# Substitutions in a nanobody against a SiaC family protein

The target was a SiaC family regulatory phosphoprotein domain-containing protein from Ekhidna, or possibly one domain of it. The site lay across several β-strands and their adjoining loops. The binder was a 121-residue nanobody. All structures and binding changes here were computed from modelled interfaces, and none was measured.

Target sequence: MSENEDVIPSVRFNPSTGLLKIEGRSAMRDVQDFYLPIIEQVKNTTVPTFIVEIKLEHFDTGTMKCLFLLMKELKEKQAMGAMIMVRWFSEAGDEDHRELGEDLESRSDLKFNYVSK

Starting nanobody: QVQLVETGGGSVQAGDSLTLSCAASERIEDFSWIGWYRQVPGKEREPVAALLVEEDITNYADSVEGRFTISRDNAKNTMYLRMSSLKPEDTAVYYCAAIRGSTTPYGFPYWGQGTQVTVSS

Modelled complex:
Amino acid sequence: MSENEDVIPSVRFNPSTGLLKIEGRSAMRDVQDFYLPIIEQVKNTTVPTFIVEIKLEHFDTGTMKCLFLLMKELKEKQAMGAMIMVRWFSEAGDEDHRELGEDLESRSDLKFNYVSK
Amino acid sequence: QVQLVETGGGSVQAGDSLTLSCAASERIEDFSWIGWYRQVPGKEREPVAALLVEEDITNYADSVEGRFTISRDNAKNTMYLRMSSLKPEDTAVYYCAAIRGSTTPYGFPYWGQGTQVTVSS
Repeated sequence: MSENEDVIPSVRFNPSTGLLKIEGRSAMRDVQDFYLPIIEQVKNTTVPTFIVEIKLEHFDTGTMKCLFLLMKELKEKQAMGAMIMVRWFSEAGDEDHRELGEDLESRSDLKFNYVSK
Repeated sequence: QVQLVETGGGSVQAGDSLTLSCAASERIEDFSWIGWYRQVPGKEREPVAALLVEEDITNYADSVEGRFTISRDNAKNTMYLRMSSLKPEDTAVYYCAAIRGSTTPYGFPYWGQGTQVTVSS
């Protein structure tokens, strides 16, 4: 195939605890086909807390838009009484990567914890 | 039926520390989630601290971050809330809560009876 092969992250969701882990690299065509089912699982899960770990070493603009859609769903869960925390992982000193997390936090009005690797 | 019993509440001065305990009738390991909520009269119950049991991951409300610590002692079937640098705004009834290892259709199916914490300035 072409030089622009899709790179798909690891995603693990535990519906008993509300722990969602998105890890690796995320650059793909049809990005919504990958993320919308995950967002739907979150929508259909009722638990007292959601902790979302975003550990993406590389991601594209389409991924960022899907992460925002995920944040909107988490905001709905917060409105229903769930305690939400997003753990945003970045390399120490990678200011640009951290700023992307801060932008997402500002737009979502959710609590982010910033974790340096 | 899960029973949760809080102890350790009381009256203290601003700046003091206080540790709440919550004894469970089952092993802590049988829960997926344990946590603490608090309620000021006339307001809705609000979350304070949570611990994901298997993962040992904690989460705190912004108002208590850095001052409160949730923990557990599995051998004693007990969870704790260590509260330091207490403020008058922390005055509330504190409830422990737990969710069994299976998913429920709503929030916190098991609650303790509550213990009062009063912080005087």

Numbering is sequential along each chain and follows no antibody scheme. Initially, the nanobody's CDR1 met target Ser16, Pro48 and Thr49, its CDR2 covered the strand residues Leu19, Ile51 and Met85, and its CDR3 reached Pro48. Framework residues Asp62 and Glu65 formed salt bridges with target Lys111. Each trial altered the incumbent, the best nanobody up to that point.

## Trial 1: I57T/I99V/Y106F

Ile57 in CDR2 rested against target Ile51. In CDR3, Ile99 met target Pro48 and Tyr106 grazed target Thr46. Swapping in I57T/I99V/Y106F gave a much weaker predicted binder, with no reliable placement on the target. Trimming two hydrophobic contacts may have been costly, but the three effects could not be separated.

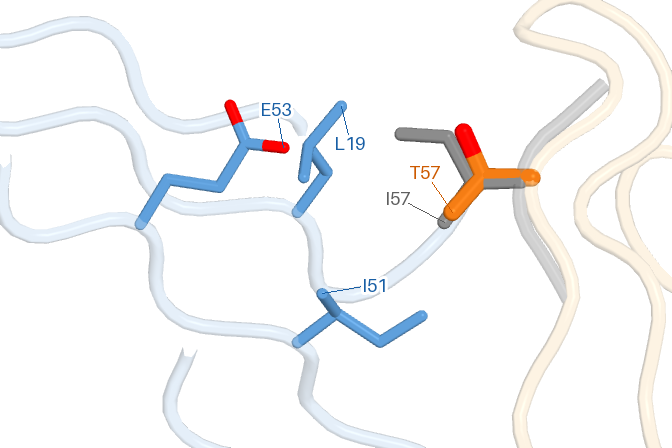
I57T overlaid on the earlier pose near target Leu19, Ile51 and Glu53, with the old side chain gray, the new one orange and target residues blue. In every panel, a dashed line is a polar contact in that particular model; some don't hold up in repeat predictions, and the text doesn't count them.

## Trial 2: L52V

Leu52 in CDR2 lay against target Thr17, Leu19 and Ile51. L52V was predicted to render the binder less potent than the incumbent. Its pose was uncertain, but the shorter valine plausibly failed to span this largely nonpolar patch.

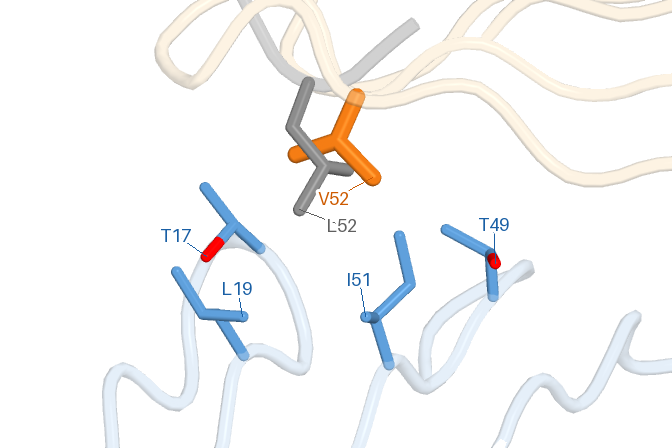
L52V beside target Thr17, Leu19, Thr49 and Ile51.

## Trial 3: L52M

The same leucine, touching target Thr17, Leu19 and Ile51, became a longer, unbranched methionine. With L52M in place, the modelled binder underperformed the incumbent, again without a dependable pose. Since valine and methionine are both hydrophobic, the patch seemed to need leucine's shape as well as its chemistry.

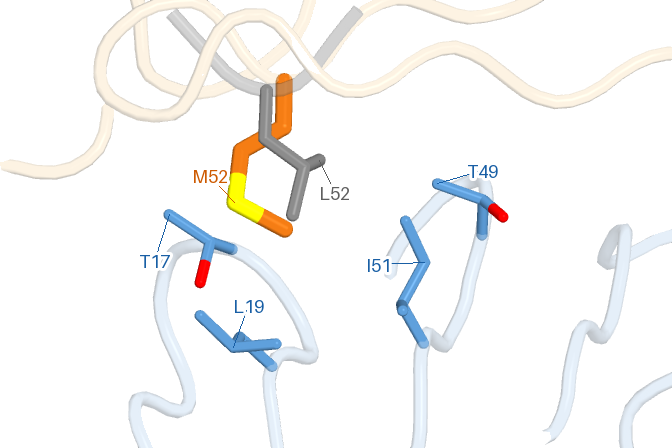
L52M beside target Thr17, Leu19, Thr49 and Ile51.

## Trial 4: P105T

Pro105 in CDR3 only brushed target Thr46. Bearing P105T, the binder was expected to bind less strongly, and its position was unresolved. So faint a contact did not explain the loss, which may have reflected a change in loop shape.

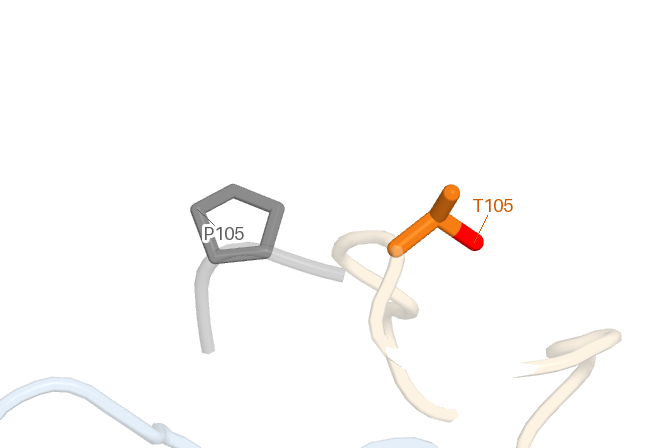
P105T overlaid on the earlier pose, with no target residue close enough to draw.

## Trial 5: A50P/T103I/Y106F

Ala50 in CDR2 and Thr103 and Tyr106 in CDR3 made glancing contacts with target Met83, Ser16 and Thr46, respectively. Introducing A50P/T103I/Y106F produced a far weaker predicted binder with no credible pose. Proline lacks a backbone NH and could have distorted the start of CDR2, although its effect was not isolated.

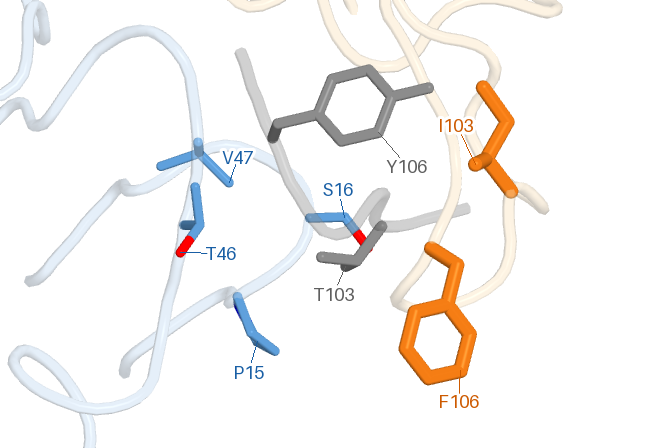
T103I and Y106F overlaid on the earlier pose near target Pro15, Ser16, Thr46 and Val47.

## Trial 6: F108Y

Phe108 in CDR3 had no lasting contact with the target. F108Y left the computed binding potency about equal to the incumbent's. Tyrosine found no steady partner either, so its hydroxyl apparently added nothing, and the substitution was not kept.

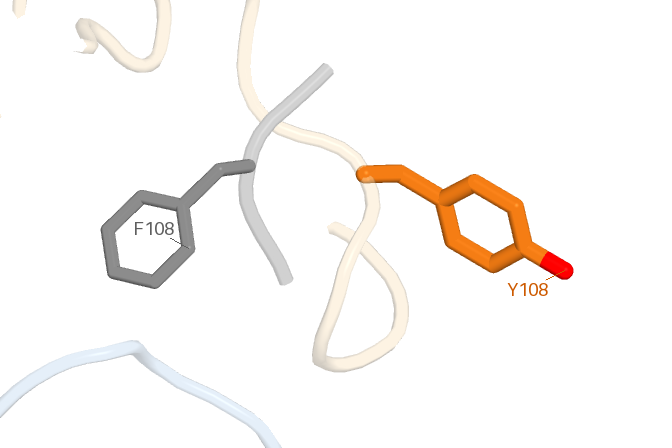
F108Y with the old binder overlaid on the new pose and no target residue close enough to draw.

## Trial 7: I57L

Ile57, which rested against target Ile51, was exchanged for its isomer. With I57L in place, the binder was predicted to outbind the incumbent, and it became the new incumbent.

Leu57 kept the Ile51 contact and also reached target Arg87. Nearby, binder Asn59 gained contact with target Ile51 and a hydrogen bond to the Met83 backbone, while binder Ala61 met Met83. Binder Ile99 lost touch with target Pro48. Moving the side-chain branch one carbon outward probably let CDR2 settle better against the strands.

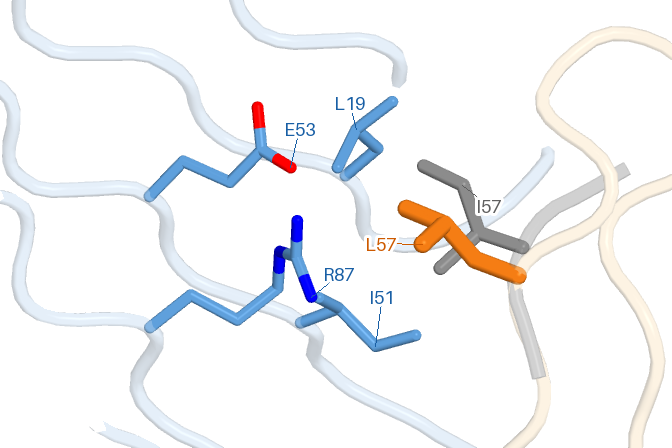
I57L beside target Leu19, Ile51, Glu53 and Arg87.

## Trial 8: N59W/T103A/P105G

Asn59 in CDR2 touched target Ile51 and Met83 and hydrogen-bonded to Thr49, Lys111 and the Met83 backbone. In CDR3, Thr103 had no steady partner and Pro105 skimmed target Pro15. Bearing N59W/T103A/P105G, the modelled binder bound more strongly, and all three substitutions were carried forward.

The pose shifted. Trp59 lay against target Met83 and hydrogen-bonded to the Ile84 backbone, Ala103 met target Pro48, and Gly105 lightly touched target Thr46, Val47 and Pro48. Binder Trp33 gained hydrogen bonds to target Thr49 and the Thr17 backbone. Some contacts were lost, including those of binder Trp33 and Tyr37 with Pro48.

An indole suits methionine's polarizable side chain, and smaller CDR3 residues may have let that loop approach more closely. The credit nevertheless belonged to the three together.

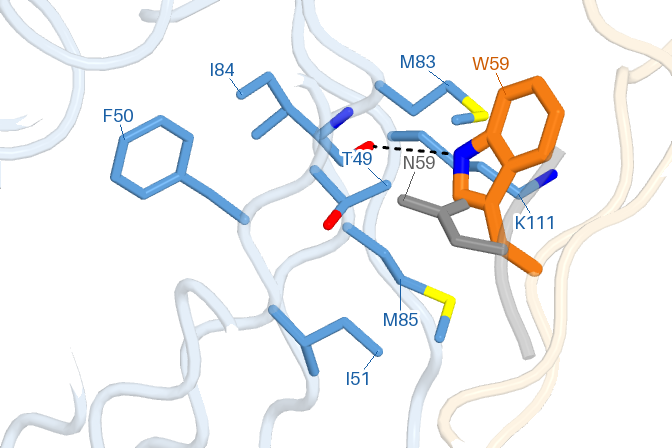
N59W among target Thr49, Ile51, Met83, Ile84, Met85 and Lys111.

## Trial 9: S32N/I99W/P109L

Ser32 in CDR1 grazed target Thr17. In CDR3, Ile99 again met target Pro48, while Pro109 had no steady partner. Swapping in S32N/I99W/P109L yielded a weaker predicted binder.

Asn32 pressed against Thr17, and Trp99 touched target Val47 and Pro48 and hydrogen-bonded to the Ser16 backbone. Leu109 stayed unengaged. Binder Ser102 traded its earlier Ser16 contacts for a hydrogen bond through its own backbone, and binder Glu55 lost a salt bridge to target Lys21. The new contacts apparently did not repay those displaced.

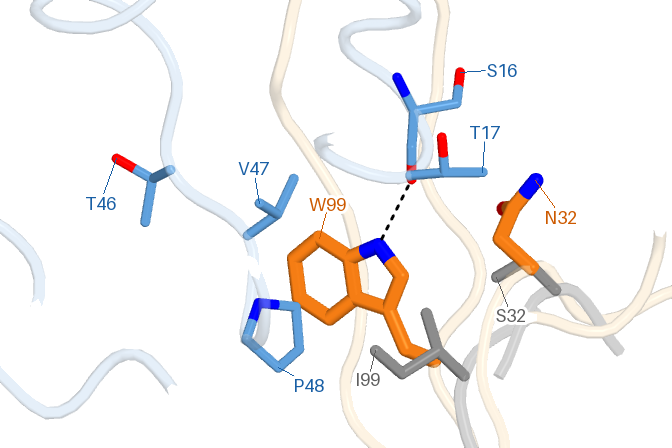
I99W and S32N near target Ser16, Thr17, Thr46, Val47 and Pro48.

## Trial 10: L52F/I99W/G101V

Leu52 now touched target Thr17 and Leu19, Ile99 met Pro48, and Gly101 in CDR3 brushed Ser16. L52F/I99W/G101V was computed to make the binder far less potent, and no trustworthy pose emerged. Each substitution added bulk, so crowding was a plausible cause.

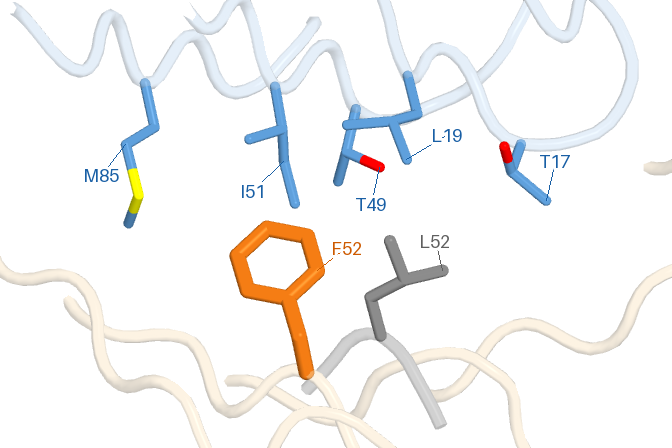
L52F beside target Thr17, Leu19, Thr49, Ile51 and Met85.

## Trial 11: I99W

Here only Ile99, the neighbour of target Pro48, changed. With I99W in place, the binder was predicted to fall far short of the incumbent.

Trp99 reached target Val47 and Pro48, but the pose shifted. Despite new contacts with target Ile51, Met83 and Met85, binder Trp33 lost its own Ile51 contact and its bond to the Thr17 backbone, and binder Tyr60 lost its backbone bond to target Lys111. The large ring probably pushed the interface out of register. The milder loss in trial 9 suggested that substitutions did not simply add up.

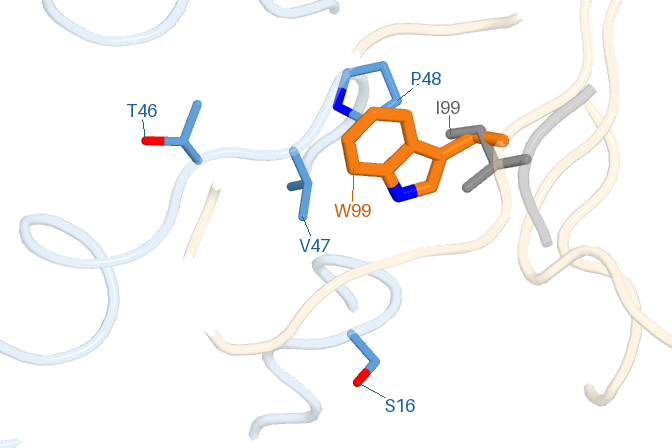
I99W near target Ser16, Thr46, Val47 and Pro48.

## Trial 12: L57Q/I99T/A103S

Leu57 lay against target Ile51, while Ile99 and Ala103 both met target Pro48. Bearing L57Q/I99T/A103S, the binder was expected to bind much less strongly.

Gln57 exchanged Ile51 for a hydrogen bond to target Glu53, Thr99 stayed on Pro48, and Ser103 merely grazed target Thr46. The bond from binder Trp33 to target Thr49 disappeared, as did the links from binder Tyr60 and Glu65 to target Lys111. Together, these polar replacements probably suited the nonpolar surfaces poorly.

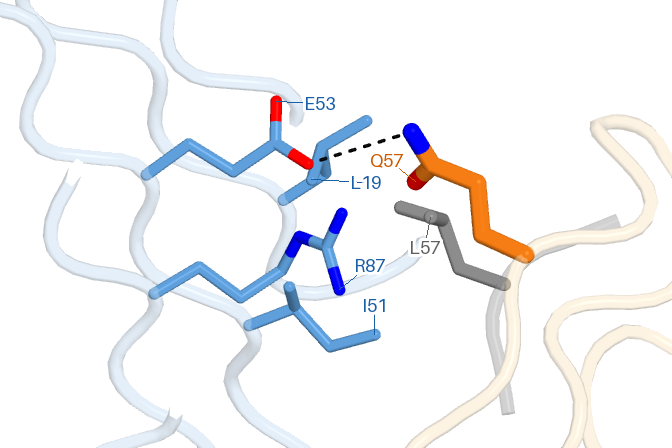
L57Q beside target Leu19, Ile51, Glu53 and Arg87.

## Trial 13: A50G/L52R/Y106S

Ala50 touched target Met83, and Leu52 touched target Thr17 and Leu19. Tyr106 now lay among target Thr46, Lys77, Met80 and Ala82. Introducing A50G/L52R/Y106S gave a far weaker predicted binder.

In a shifted pose, Gly50 scarcely reached Met83 and Ser106 had no steady partner. Arg52 bonded to the Thr17 backbone and met target Thr49 and Ile51, while binder Trp33 lost its hold on all three and moved toward Pro48 and Met83. Arginine may have displaced the tryptophan, but losing the tyrosine ring could have mattered as much.

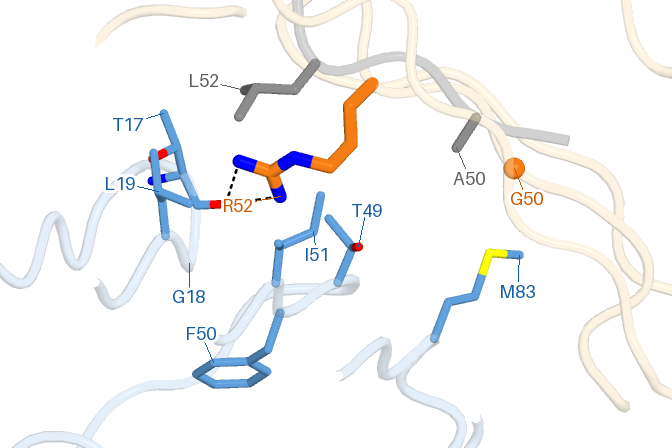
L52R and A50G near target Thr17, Leu19, Thr49, Ile51 and Met83.

## Trial 14: L52F

Leu52, against target Thr17 and Leu19, was this time replaced alone. L52F rendered the modelled binder far less potent, with no settled pose. A rigid ring presumably fitted poorly, which agreed with the apparent preference for leucine's size and shape.

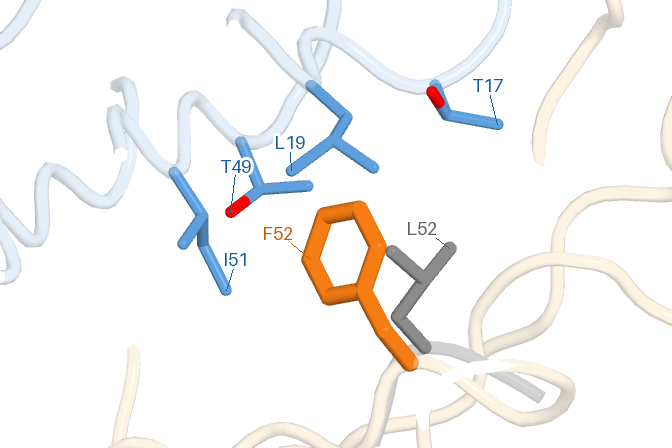
L52F beside target Thr17, Leu19, Thr49 and Ile51.

## Trial 15: G101V

Gly101 made only fleeting contact with target Ser16. With G101V in place, the binder was predicted to trail the incumbent badly and could not be placed reliably. Glycine permits backbone angles that valine resists, so CDR3 may have needed it to turn.

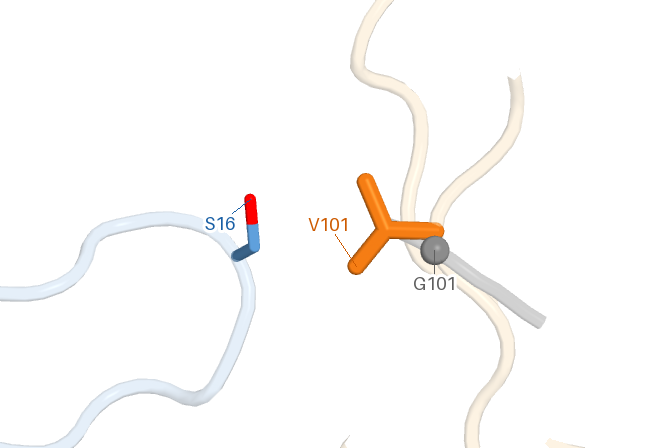
G101V near target Ser16.

## Trial 16: S102D/G105F/Y106A

In CDR3, Ser102 hydrogen-bonded to target Ser16, Gly105 skimmed target Thr46 to Pro48, and Tyr106 met target Thr46, Lys77, Met80 and Ala82. Bearing S102D/G105F/Y106A, the binder had a much lower predicted affinity.

The pose moved, and none of the new residues held a steady contact. Binder Ala103, Trp33 and Glu55 also lost their links to target Pro48, Thr17 and Lys21, respectively. The combination seemed to have loosened CDR3 from the target.

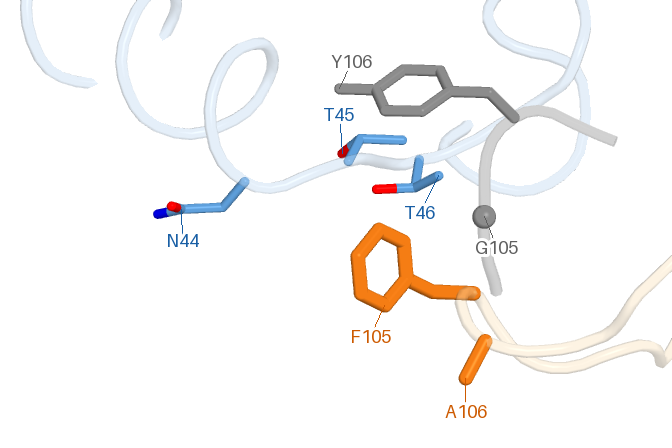
Y106A and G105F near target Asn44, Thr45 and Thr46, with the old binder overlaid on the new pose.

## Trial 17: P109L

Pro109, late in CDR3, had no persistent target contact. Swapping in P109L produced a much weaker computed binder whose pose was unclear. Contacts offered no explanation, though the proline may have braced the loop's base.

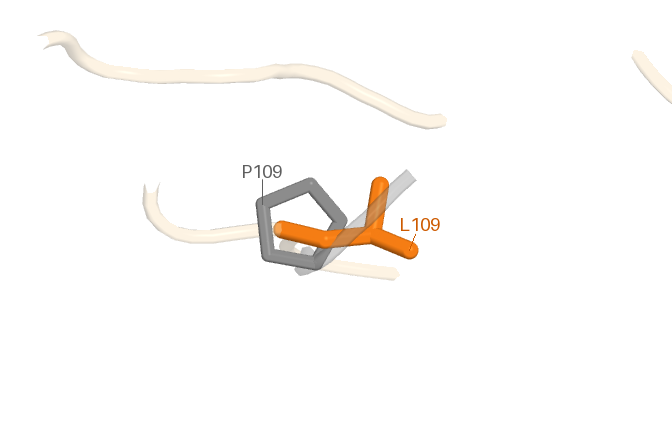
P109L overlaid on the earlier pose, with no target residue close enough to draw.

## Trial 18: T104S

Thr104 in CDR3 lightly touched target Thr46. T104S was predicted to leave binding potency about unchanged, and the incumbent stayed. Ser104 made the same faint contact, suggesting that the methyl group contributed little.

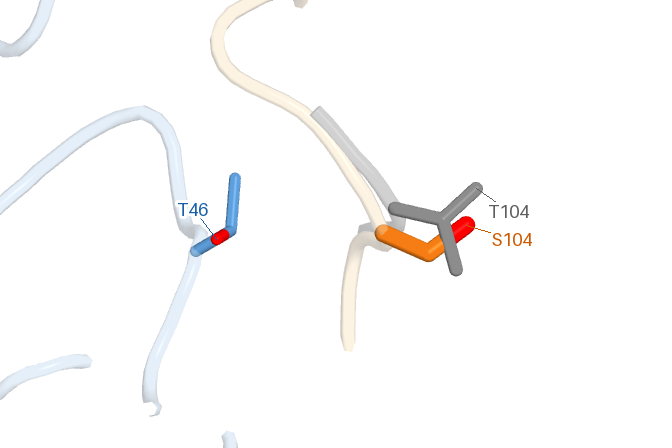
T104S near target Thr46.

## The final design

The best design carried I57L/N59W/T103A/P105G. Its predicted binding was far better than that of the starting nanobody, although confidence in its modelled interface was only moderate.

Final nanobody: QVQLVETGGGSVQAGDSLTLSCAASERIEDFSWIGWYRQVPGKEREPVAALLVEEDLTWYADSVEGRFTISRDNAKNTMYLRMSSLKPEDTAVYYCAAIRGSATGYGFPYWGQGTQVTVSS

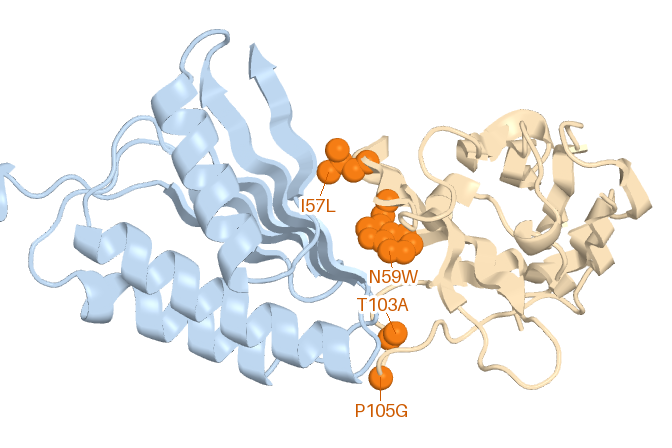
The final complex, with the target pale blue, the binder pale orange and the side chains that differ from the start as orange spheres.

## What the predictions favored

The predictions favored hydrophobic side chains of the right shape across the target's strands: binder Leu52 against Thr17 and Leu19, Leu57 against Ile51, and Trp59, as part of a triple substitution, against Met83. Binder Trp33 combined contact with target Ile51 and hydrogen bonds to Thr49 and the Thr17 backbone. Around this core, the acidic binder residues Glu55, Asp62 and Glu65 paired with target Lys21 and Lys111.

In CDR3, the preferred arrangement placed Ile99, a small Ala103 and Phe108 against target Pro48, the Ser102 hydroxyl at target Ser16, and the Tyr106 ring near target Lys77 and Met80. Glycines at binder positions 101 and 105 and proline at 109 probably shaped the loop.

The predictions argued against valine, methionine or phenylalanine at binder position 52, tryptophan at 99, valine at 101 and leucine at 109. Combinations that made the hydrophobic contacts polar or removed the ring at 106 also fared poorly. New contacts were no guarantee of better predicted binding, particularly when they came at the expense of Trp33's hydrogen bonds or the salt bridges.